Substitutions in an antibody Fv modelled against ribosomal protein uL24

The target was the bacterial large ribosomal subunit protein uL24.

Target sequence: MQRIQSGDQVEVTTGKDRGKRGQVMRVIKADRSVVVDGINIVKRHQRPMPPMQPGGIIEMPAPLAESNVMVVCPHCDQATRVGYRILDDGSKGRLCKQCEEIIGQD

Starting Fv (its residues are marked VH or VL and numbered sequentially along each chain): VH: EVQLVESGGGLVQPGGSLRLSCAASGYTLHKYKTHWVRQAPGKGLEWVGYNLLSKGKENYNEKFKGRFTISSDKSKNTAYLQMNSLRAEDTAVYYCSRIWSLRSLGYWGQGTLVTVSS VL: DIQMTQSPSSLSASVGDRVTITCRASQAISSWLAWYQQKPGKAPKLLIYSASTLHTGVPSRFSGSGSGTDFTLTISSLQPEDFATYYCQETYTESLTFGQGTKVEIK

A model of the two together, with the target as the first chain:
């Protein structure tokens, strides 16, 4: 089960963006990395595709190593490590180590 | 079930002090931020601050810094709002609250009225 | 500090009317916005969080939309129990700023 999932809030633990929070846009399993909105912003030259797309310089989040972020529990609003627990329906859920609530469930 | 109950409101003179209590049940209070929100008669909601005992973190609306202190007692599962140097404009209903999800306040007490008047 | 401005300050409507309330943030807050309902003498009740997610038990006639700086609460068909004051709140910062409120009254 993935520790970090798309849609999670995460907090950056190292580097220039340390302490910043953002939502995970996607998880790249092959690289053990995540793309986080507003984090690790780079400038990228986007090629023109006339007549539809004129091109130019755009800013976008670049992949960030999974080891450099912690999940933010939506229930207690704390960056946390996660445990795992079998839920009543037999599925596996992520347990917040701070408040003991299930992350990503109502 | 999660419940919050405020108490300790009443009439106090300007310059006086008052301590409000927020008794929590159905969860472990010190693991969550306890927010205080107030509402003057006929007015809107105003955030006062929070305390997170497990991490020793506090944050206050700048308007109240130095006069109001939020604390908690782990053994009583209770949060407190200590209000000092009270002014007439501090007259309000005071609520304690806890996050439901994503910083939204889903759990509220019934409120306790503080009246600051000569 | 983020300022939240609601519009209108009050409105009068009849049962069955479609009601729209707007909320503007002084800076972009993505979808970090909550809506509350409050009746006289009662604590606020959470209606919507994350701009558009209905809280548990909230009737489906309530909906939220918007992102960035402009947000809308819509009541598709006003019911007698919906006459109340409505507040928006930014959830982007830890300081949790509220709008000034919108009172919905019986016409």
């Amino acid at each position: 089960m993935q520790r970090i999932q798309s849609g999670d809030q995460v907090e950056v633990t190292t580097g220039k963006d340390r302490g910043k929070r953002g939502q995970v846009m996607r998880v790249i399993k092959a690289d053990r990395s995540v793309v986080v909105d507003g984090i690790n912003i780079v400038k990228r030259h986007q090629r023109p595709m006339p007549p539809m797309q004129p091109g130019g310089i755009i800013e976008m989040p670049a992949p960030l190593a999974e080891s450099n972020v912690m999940v933010v529990c939506p229930h207690c609003d704390q960056a946390t490590r996660v445990g795992y627990r079998i839920l009543d329906d037999g599925s596996k859920g992520r347990l917040c180590k701070q408040c003991e609530e299930i992350i990503g469930q109502d | 079930e999660v419940q919050l109950v405020e108490s300790g409101g009443g009439l106090v003179q300007p310059g006086g002090s008052l301590r409000l209590s927020c008794a929590a049940s159905g969860y472990t209070l010190h693991k969550y931020k306890t927010h205080w929100v107030r509402q003057a008669p006929g007015k809107g909601l105003e955030w006062v601050g929070y305390n997170l005992l497990s991490k020793g973190k506090e944050n206050y609306n700048e308007k109240f810094k130095g006069r109001f202190t939020i604390s908690s007692d782990k053994s009583k599962n209770t949060a407190y709002l200590q209000m000092n140097s009270l002014r007439a404009e501090d007259t309000a209903v005071y609520y304690c609250s806890r996050i439901w999800s994503l910083r939204s306040l889903g759990y509220w007490g019934q409120g306790t009225l503080v009246t600051v008047s000569s | 500090d983020i300022q939240m401005t609601q519009s209108p300050s009050s409105l009068s409507a009849s049962v069955g009317d479609r009601v729209t309330i707007t909320c503007r943030a002084s800076q972009a807050i993505s979808s970090w916005l909550a809506w509350y309902q409050q009746k006289p003498g009662k604590a606020p009740k959470l209606l919507i969080y994350s701009a558009s997610t209905l809280h548990t038990g909230v009737p489906s006639r309530f909906s939220g939309s918007g992102s960035g700086t402009d947000f809308t609460l819509t009541i598709s068909s006003l019911q007698p129990e919906d006459f109340a004051t409505y507040y928006c709140q930014e959830t982007y910062t830890e300081s949790l700023t509220f709008g000034q409120g919108t009172k919905v009254e019986i016409k």

All structures and effects were computed, by comparing predicted interfaces, and none was measured.

1. With VH L52E and VH S101G in place, the binder was predicted to fall far short of its parent, the best design so far and here the starting Fv. In the parent, VH L52 in CDR-H2 rested against target Q78, while VH S101 in CDR-H3 only grazed target P74. The variant could not be placed on the target with confidence. Glutamate may have been unwelcome near the target's acidic D77, or glycine may have loosened CDR-H3. Neither substitution was kept.

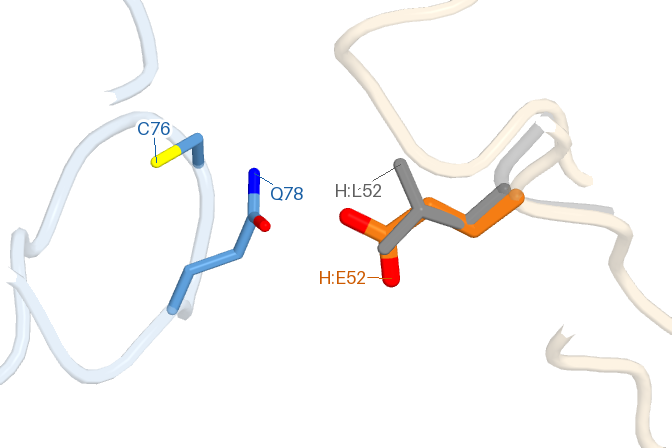
VH L52E near target C76 and Q78, with the variant laid onto the parent's pose and the old side chain in gray, the new one in orange and target residues in blue. In every panel, a dashed line is a polar contact in that particular model; a bond that most other predictions lack is treated as absent in the text.

2. Introduced into the same parent, VH S101R and VH R103K were a large setback for predicted binding. VH R103 in CDR-H3 had lain against target D77 and formed a salt bridge with it, despite the like charge of target R21 nearby. No reliable pose emerged for the variant. Lysine preserves the charge but lacks the flat guanidinium group that pairs well with a carboxylate, and arginine at VH 101 may have suited target P74 poorly. The parent was retained.

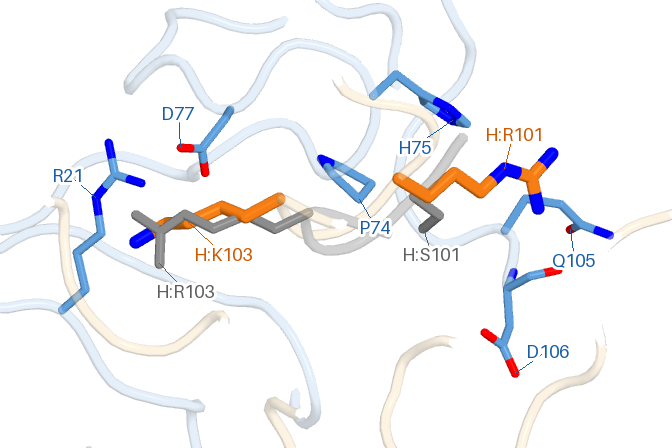
VH R103K and VH S101R with target R21, P74, H75, D77, Q105 and D106.

3. Modelling of VH K31E, VH Y32E and VH L102I placed the variant far below the parent. In CDR-H1, VH K31 had formed a salt bridge with target E100, and VH Y32 had covered target H75, C76 and C99 while hydrogen bonding to E101. VH L102 had engaged target P74 through packing and a backbone hydrogen bond. The variant's pose was uncertain, but setting glutamates opposite target E100 and E101 probably caused repulsion. The part played by isoleucine could not be separated, and all three substitutions were dropped.

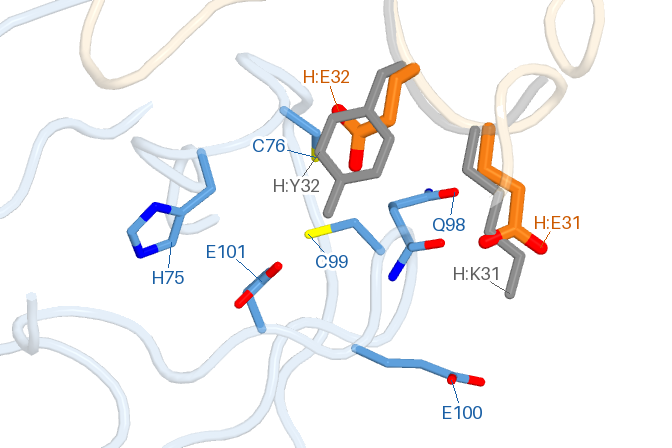
VH Y32E and VH K31E, laid onto the parent's pose, near target H75, C76, Q98, C99, E100 and E101.

4. Against the target, the variant carrying VH Y32F and VH S101Y was predicted to perform better than the parent. VH F32 gave up the hydrogen bond to target E101 but still covered H75, C76 and C99, suggesting that the ring mattered more than its hydroxyl. VH Y101 spread across target P74, H75 and D106, where serine had scarcely reached P74. This added surface was a plausible source of the gain, although neither substitution was tried alone. The variant became the parent.

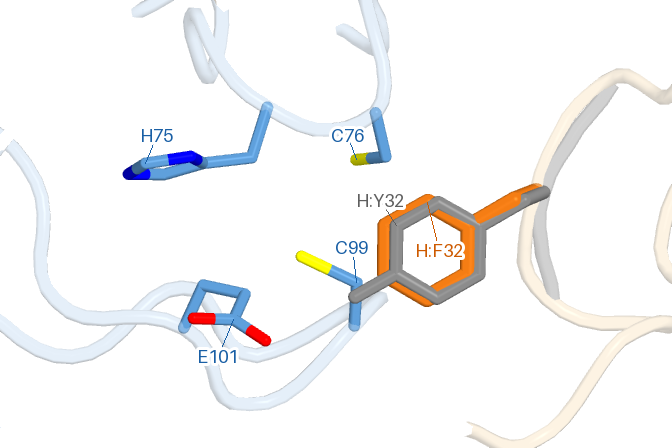
VH Y32F with target H75, C76, C99 and E101.

5. The combined effect of VH R98T, VH W100V and VH Y101M was to reduce predicted binding sharply. VH W100 and VH Y101 had both leaned on target D106, with the tyrosine also covering P74 and H75. The variant found no dependable pose, perhaps because valine and methionine could not supply the same broad surfaces. VH R98 had made no consistent contact with the target, but at the base of CDR-H3 it may have supported the loop. The parent was unchanged.

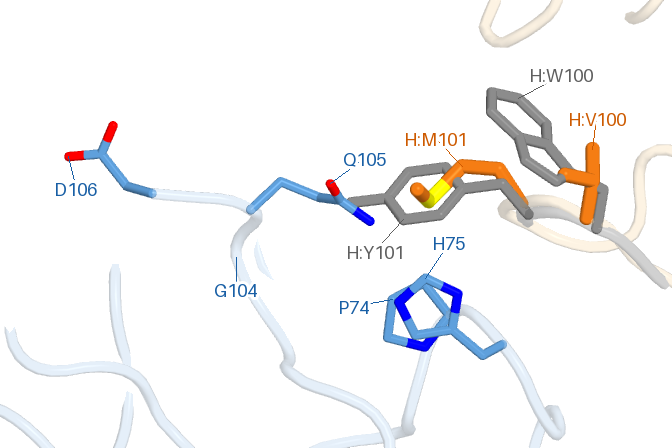
VH Y101M and VH W100V with target P74, H75, G104, Q105 and D106.

6. With VH K55L and VL Y49D in place, the binder appeared in the model to underperform the parent. VH L55 in CDR-H2 settled against target Q78, which lysine had only brushed, and VH K57 gained a hydrogen bond to the same residue. In the framework, however, VL Y49 had hydrogen bonded to target D106, and aspartate put a like charge there instead. VH K31 also lost its backbone hydrogen bond to target Q78, and VH Y101 lost its packing with H75. These costs seemed to outweigh the gains, and both substitutions were discarded.

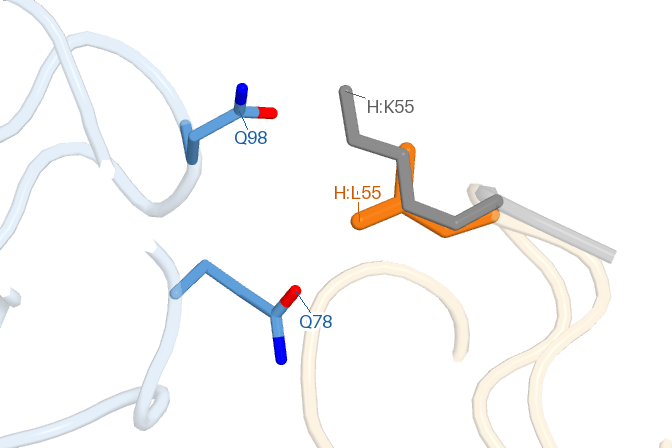
VH K55L with target Q78 and Q98.

7. Introduced together, VH K55R and VH R103T were a setback for computed binding. VH R55 made a hydrogen bond to target Q78, but the short, neutral VH T103 hardly reached D77, and that salt bridge disappeared. The binder shifted, bringing VL S30 and VL W32 onto target Q23 and VH I99 onto C76. It also gave up the salt bridge from VH K31 to target E100, along with the packing of VH F32 against H75 and VH W100 against D106. The shift suggested that VH R103 helped hold the binder in register. The parent was kept.

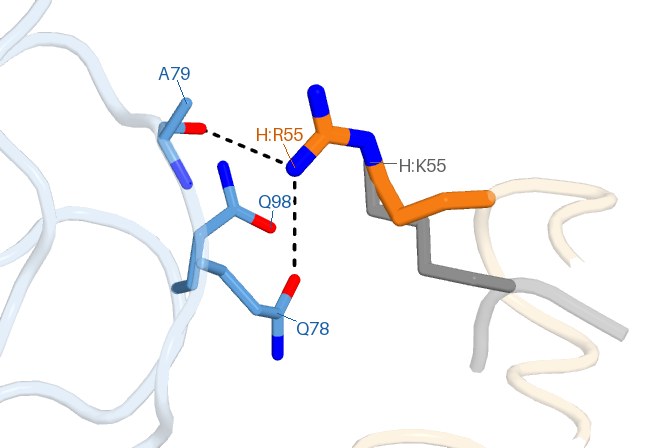
VH K55R with target Q78, A79 and Q98.

8. The predictions for VH F32R and VH I99W ranked this variant far below the parent. VH F32 had covered target H75, C76 and C99, and VH I99 in CDR-H3 had sat against D77. No trustworthy arrangement of the complex was found. Although target E101 lay nearby, arginine may have been a poor cover for the cysteines, and tryptophan may have been too bulky for the space beside D77. Neither was carried forward.

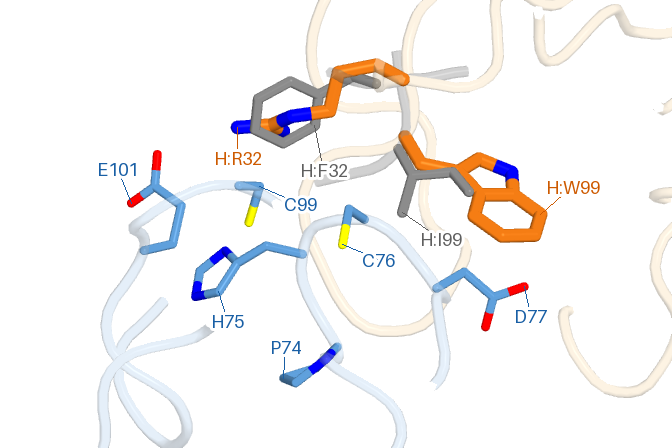
VH F32R and VH I99W with target P74, H75, C76, D77, C99 and E101.

9. Against the target, the variant with VH K31R, VH S54N and VH W100L was expected to perform better than the parent. VH R31 kept the salt bridge to target E100 and the backbone hydrogen bond to Q78, while adding packing against C99 and E100 and a hydrogen bond to the backbone of Q98. VH L100 still met target D106 and made a backbone hydrogen bond to H75, so an aromatic ring was not required there. VH N54 in CDR-H2 merely traded a glancing contact with target Q78 for one with Q98. Nearby, VH F32 reached target E101, and VH Y101 gained packing and a hydrogen bond to the backbone of G104, although VH I99 drew away from D77. The broader reach of arginine may have helped, but the credit could not be divided. All three substitutions passed into the new parent.

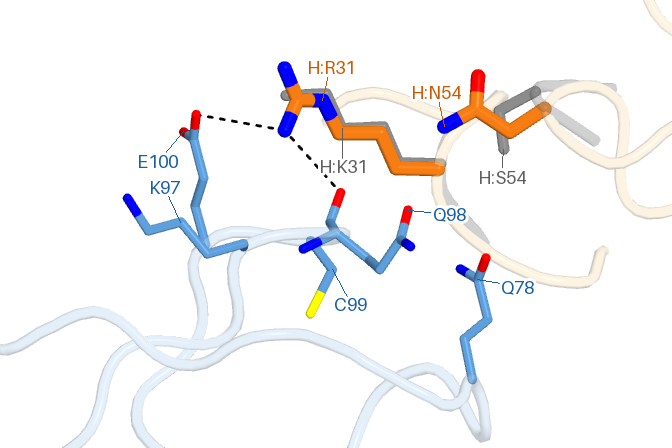
VH K31R and VH S54N with target Q78, K97, Q98, C99 and E100.

10. What VH L102Y and VL S95R did, in the model, was strengthen binding. VH Y102 preserved the packing and backbone-to-backbone hydrogen bond with target P74, and extended to Q9 in a target strand, lying against it and hydrogen bonding to its backbone. VH K33 also drew closer against target D77. Position 95 in CDR-L3 had no lasting contact with the target as either serine or arginine. The contacts therefore pointed to the tyrosine, though an indirect effect of VL R95 was not excluded. This variant became the parent.

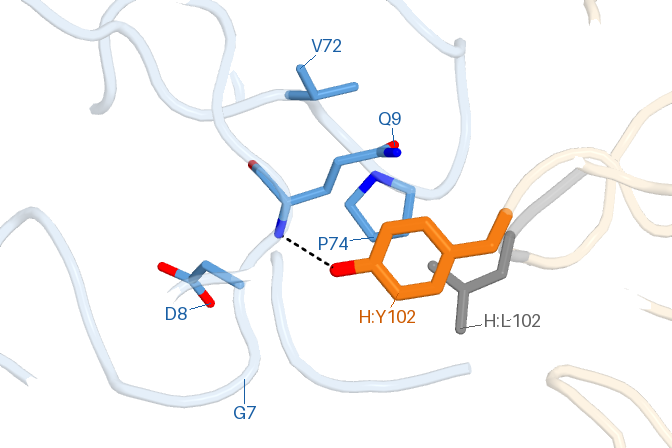
VH L102Y with target G7, D8, Q9, V72 and P74.

11. Bearing VH R31E, VH I99L and VH R103K, the binder was predicted to be far inferior to the parent. The substitutions altered the arginines that paired with target E100 and D77, as well as an isoleucine that only skimmed P74, H75 and D77. The model gave no convincing pose. As in variant 3, glutamate at VH 31 probably repelled target E100, but lysine at VH 103 had also appeared in variant 2, so the cause remained ambiguous. The parent stood.

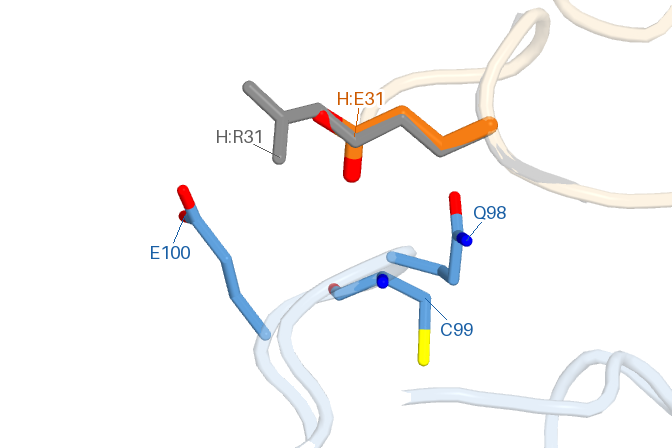
VH R31E, laid onto the parent's pose, near target Q98, C99 and E100.

12. Introduced into this parent, VH R31H and VH L100M were unfavorable for predicted binding. VH H31 touched target C99 and made a backbone hydrogen bond to Q78, but histidine, shorter and mostly uncharged, lost the salt bridge and packing with E100. VH M100 kept the backbone hydrogen bond to target H75 but no longer rested against D106, and VH Y101 lost its hydrogen bond to G104. Backbone bonding evidently did not make up for the missing side-chain contacts. Both substitutions were set aside.

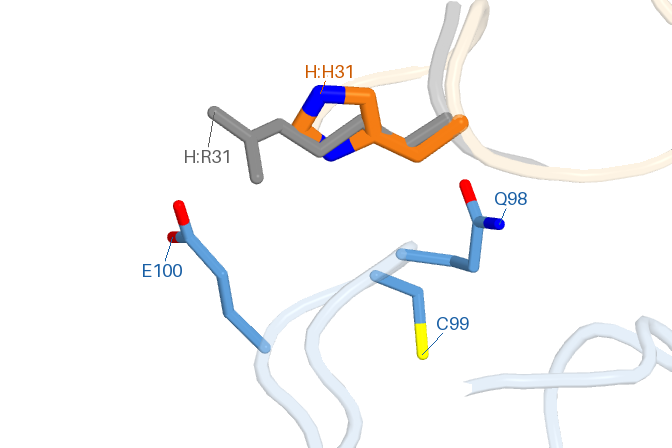
VH R31H with target Q98, C99 and E100.

13. Modelling of VH F32Y and VH Y101N placed the variant below the parent. The restored VH Y32 covered target C76 and C99 but not H75 or E101, and its original hydrogen bond did not return. VH N101 barely reached target P74, whereas tyrosine had spanned P74, H75 and G104 to D106. VH I99 and VH Y102 picked up target C76 and V72, respectively, but VH R31, VH K33 and VH K55 lost packing with C99, D77 and Q78. Read with variant 4, this suggested a preference for a large ring at VH 101, although VH 32 changed on both occasions. The parent was retained.

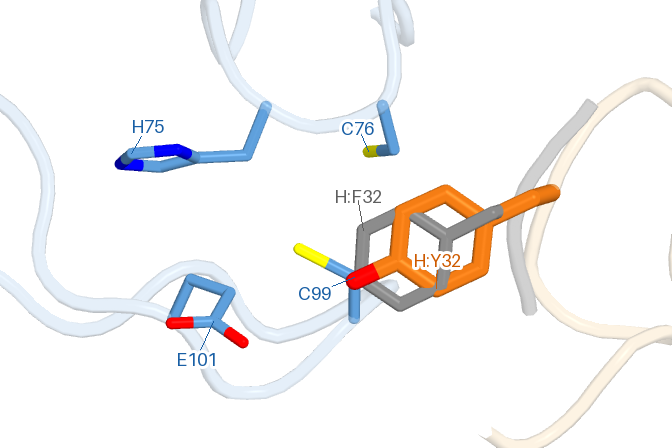
VH F32Y with target H75, C76, C99 and E101.

14. Against the target, the variant with VH L52F, VH Y102H and VH R103Y was predicted to perform far worse than the parent. The original residues had engaged target Q78, the Q9 and P74 pair, and D77, respectively, and without them the pose could not be resolved. Tyrosine at VH 103 could form no salt bridge, histidine may have been too short to reach target Q9, and phenylalanine may have crowded Q78. None was adopted.

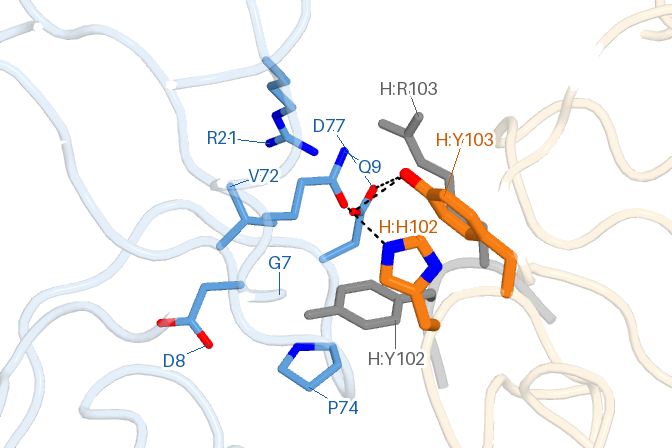
VH Y102H and VH R103Y with target G7, D8, Q9, R21, V72, P74 and D77.

15. The net result of VH Y101S and VH Y102P was a steep fall in predicted binding. Together the tyrosines had covered target Q9, P74, H75 and G104 to D106, and the variant had no well-defined pose. Serine at VH 101 had been compatible with a pose in the starting Fv, which cast suspicion on the proline. Proline lacks an amide hydrogen and restricts the main chain, so it may have disrupted the backbone pairing with target P74. The parent was kept.

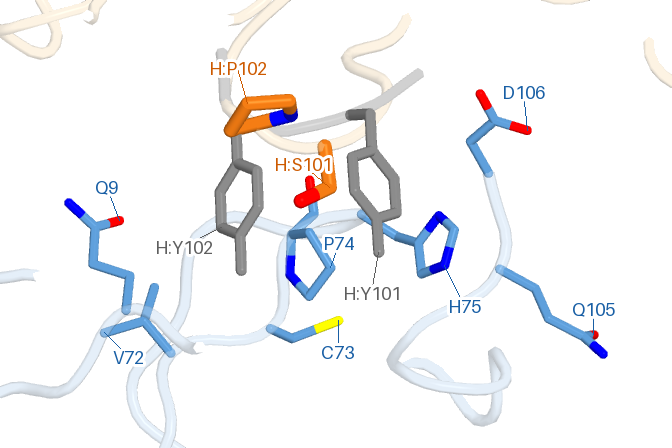
VH Y101S and VH Y102P, laid onto the parent's pose, near target Q9, V72, C73, P74, H75, Q105 and D106.

The best design overall was variant 10, which carried VH K31R, Y32F, S54N, W100L, S101Y and L102Y together with VL S95R. It had a confidently modelled interface and was predicted to bind far better than the starting Fv.

Final Fv: VH: EVQLVESGGGLVQPGGSLRLSCAASGYTLHRFKTHWVRQAPGKGLEWVGYNLLNKGKENYNEKFKGRFTISSDKSKNTAYLQMNSLRAEDTAVYYCSRILYYRSLGYWGQGTLVTVSS VL: DIQMTQSPSSLSASVGDRVTITCRASQAISSWLAWYQQKPGKAPKLLIYSASTLHTGVPSRFSGSGSGTDFTLTISSLQPEDFATYYCQETYTERLTFGQGTKVEIK

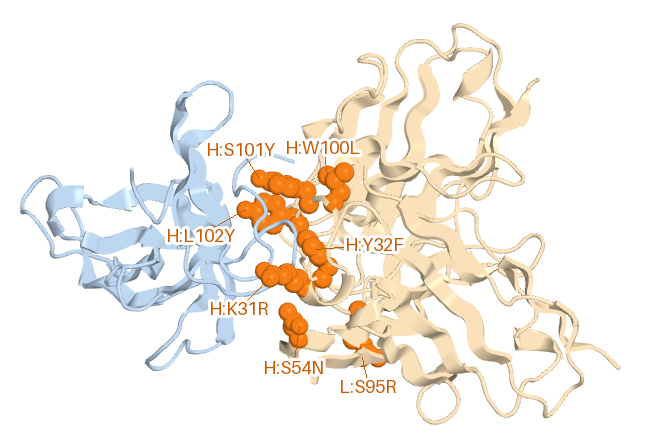
The whole final complex, with the target in pale blue, the binder in pale orange and side chains that differ from the start as orange spheres.

The predictions favored a binder that covered the target's loop from P74 to Q78 and met the surrounding acidic residues with positive charge. Arginine suited VH 31, opposite target E100, while VH K33 and VH R103 both paired with D77. Every variant that replaced VH R103 fared worse, though always with other substitutions present. Aromatic rings supplied much of the packing: VH F32 over target H75, C76 and C99, VH Y101 between P74 and D106, and VH Y102 between P74 and Q9. Leucine served at VH 100, beside target D106, and VL Y49 offered that aspartate a hydrogen bond. At the margins, VH L52 and VH K55 met target Q78 and VL W32 met Q23, whereas VH N54 and VL R95 had no clear role.

Since substitutions were always made in groups, the cautions were also inferences. The predictions disfavored acidic side chains at VH 31, VH 32, VH 52 and VL 49, charge in place of the ring at VH 32, small residues at VH 101, and proline at VH 102, where the backbone paired with the target.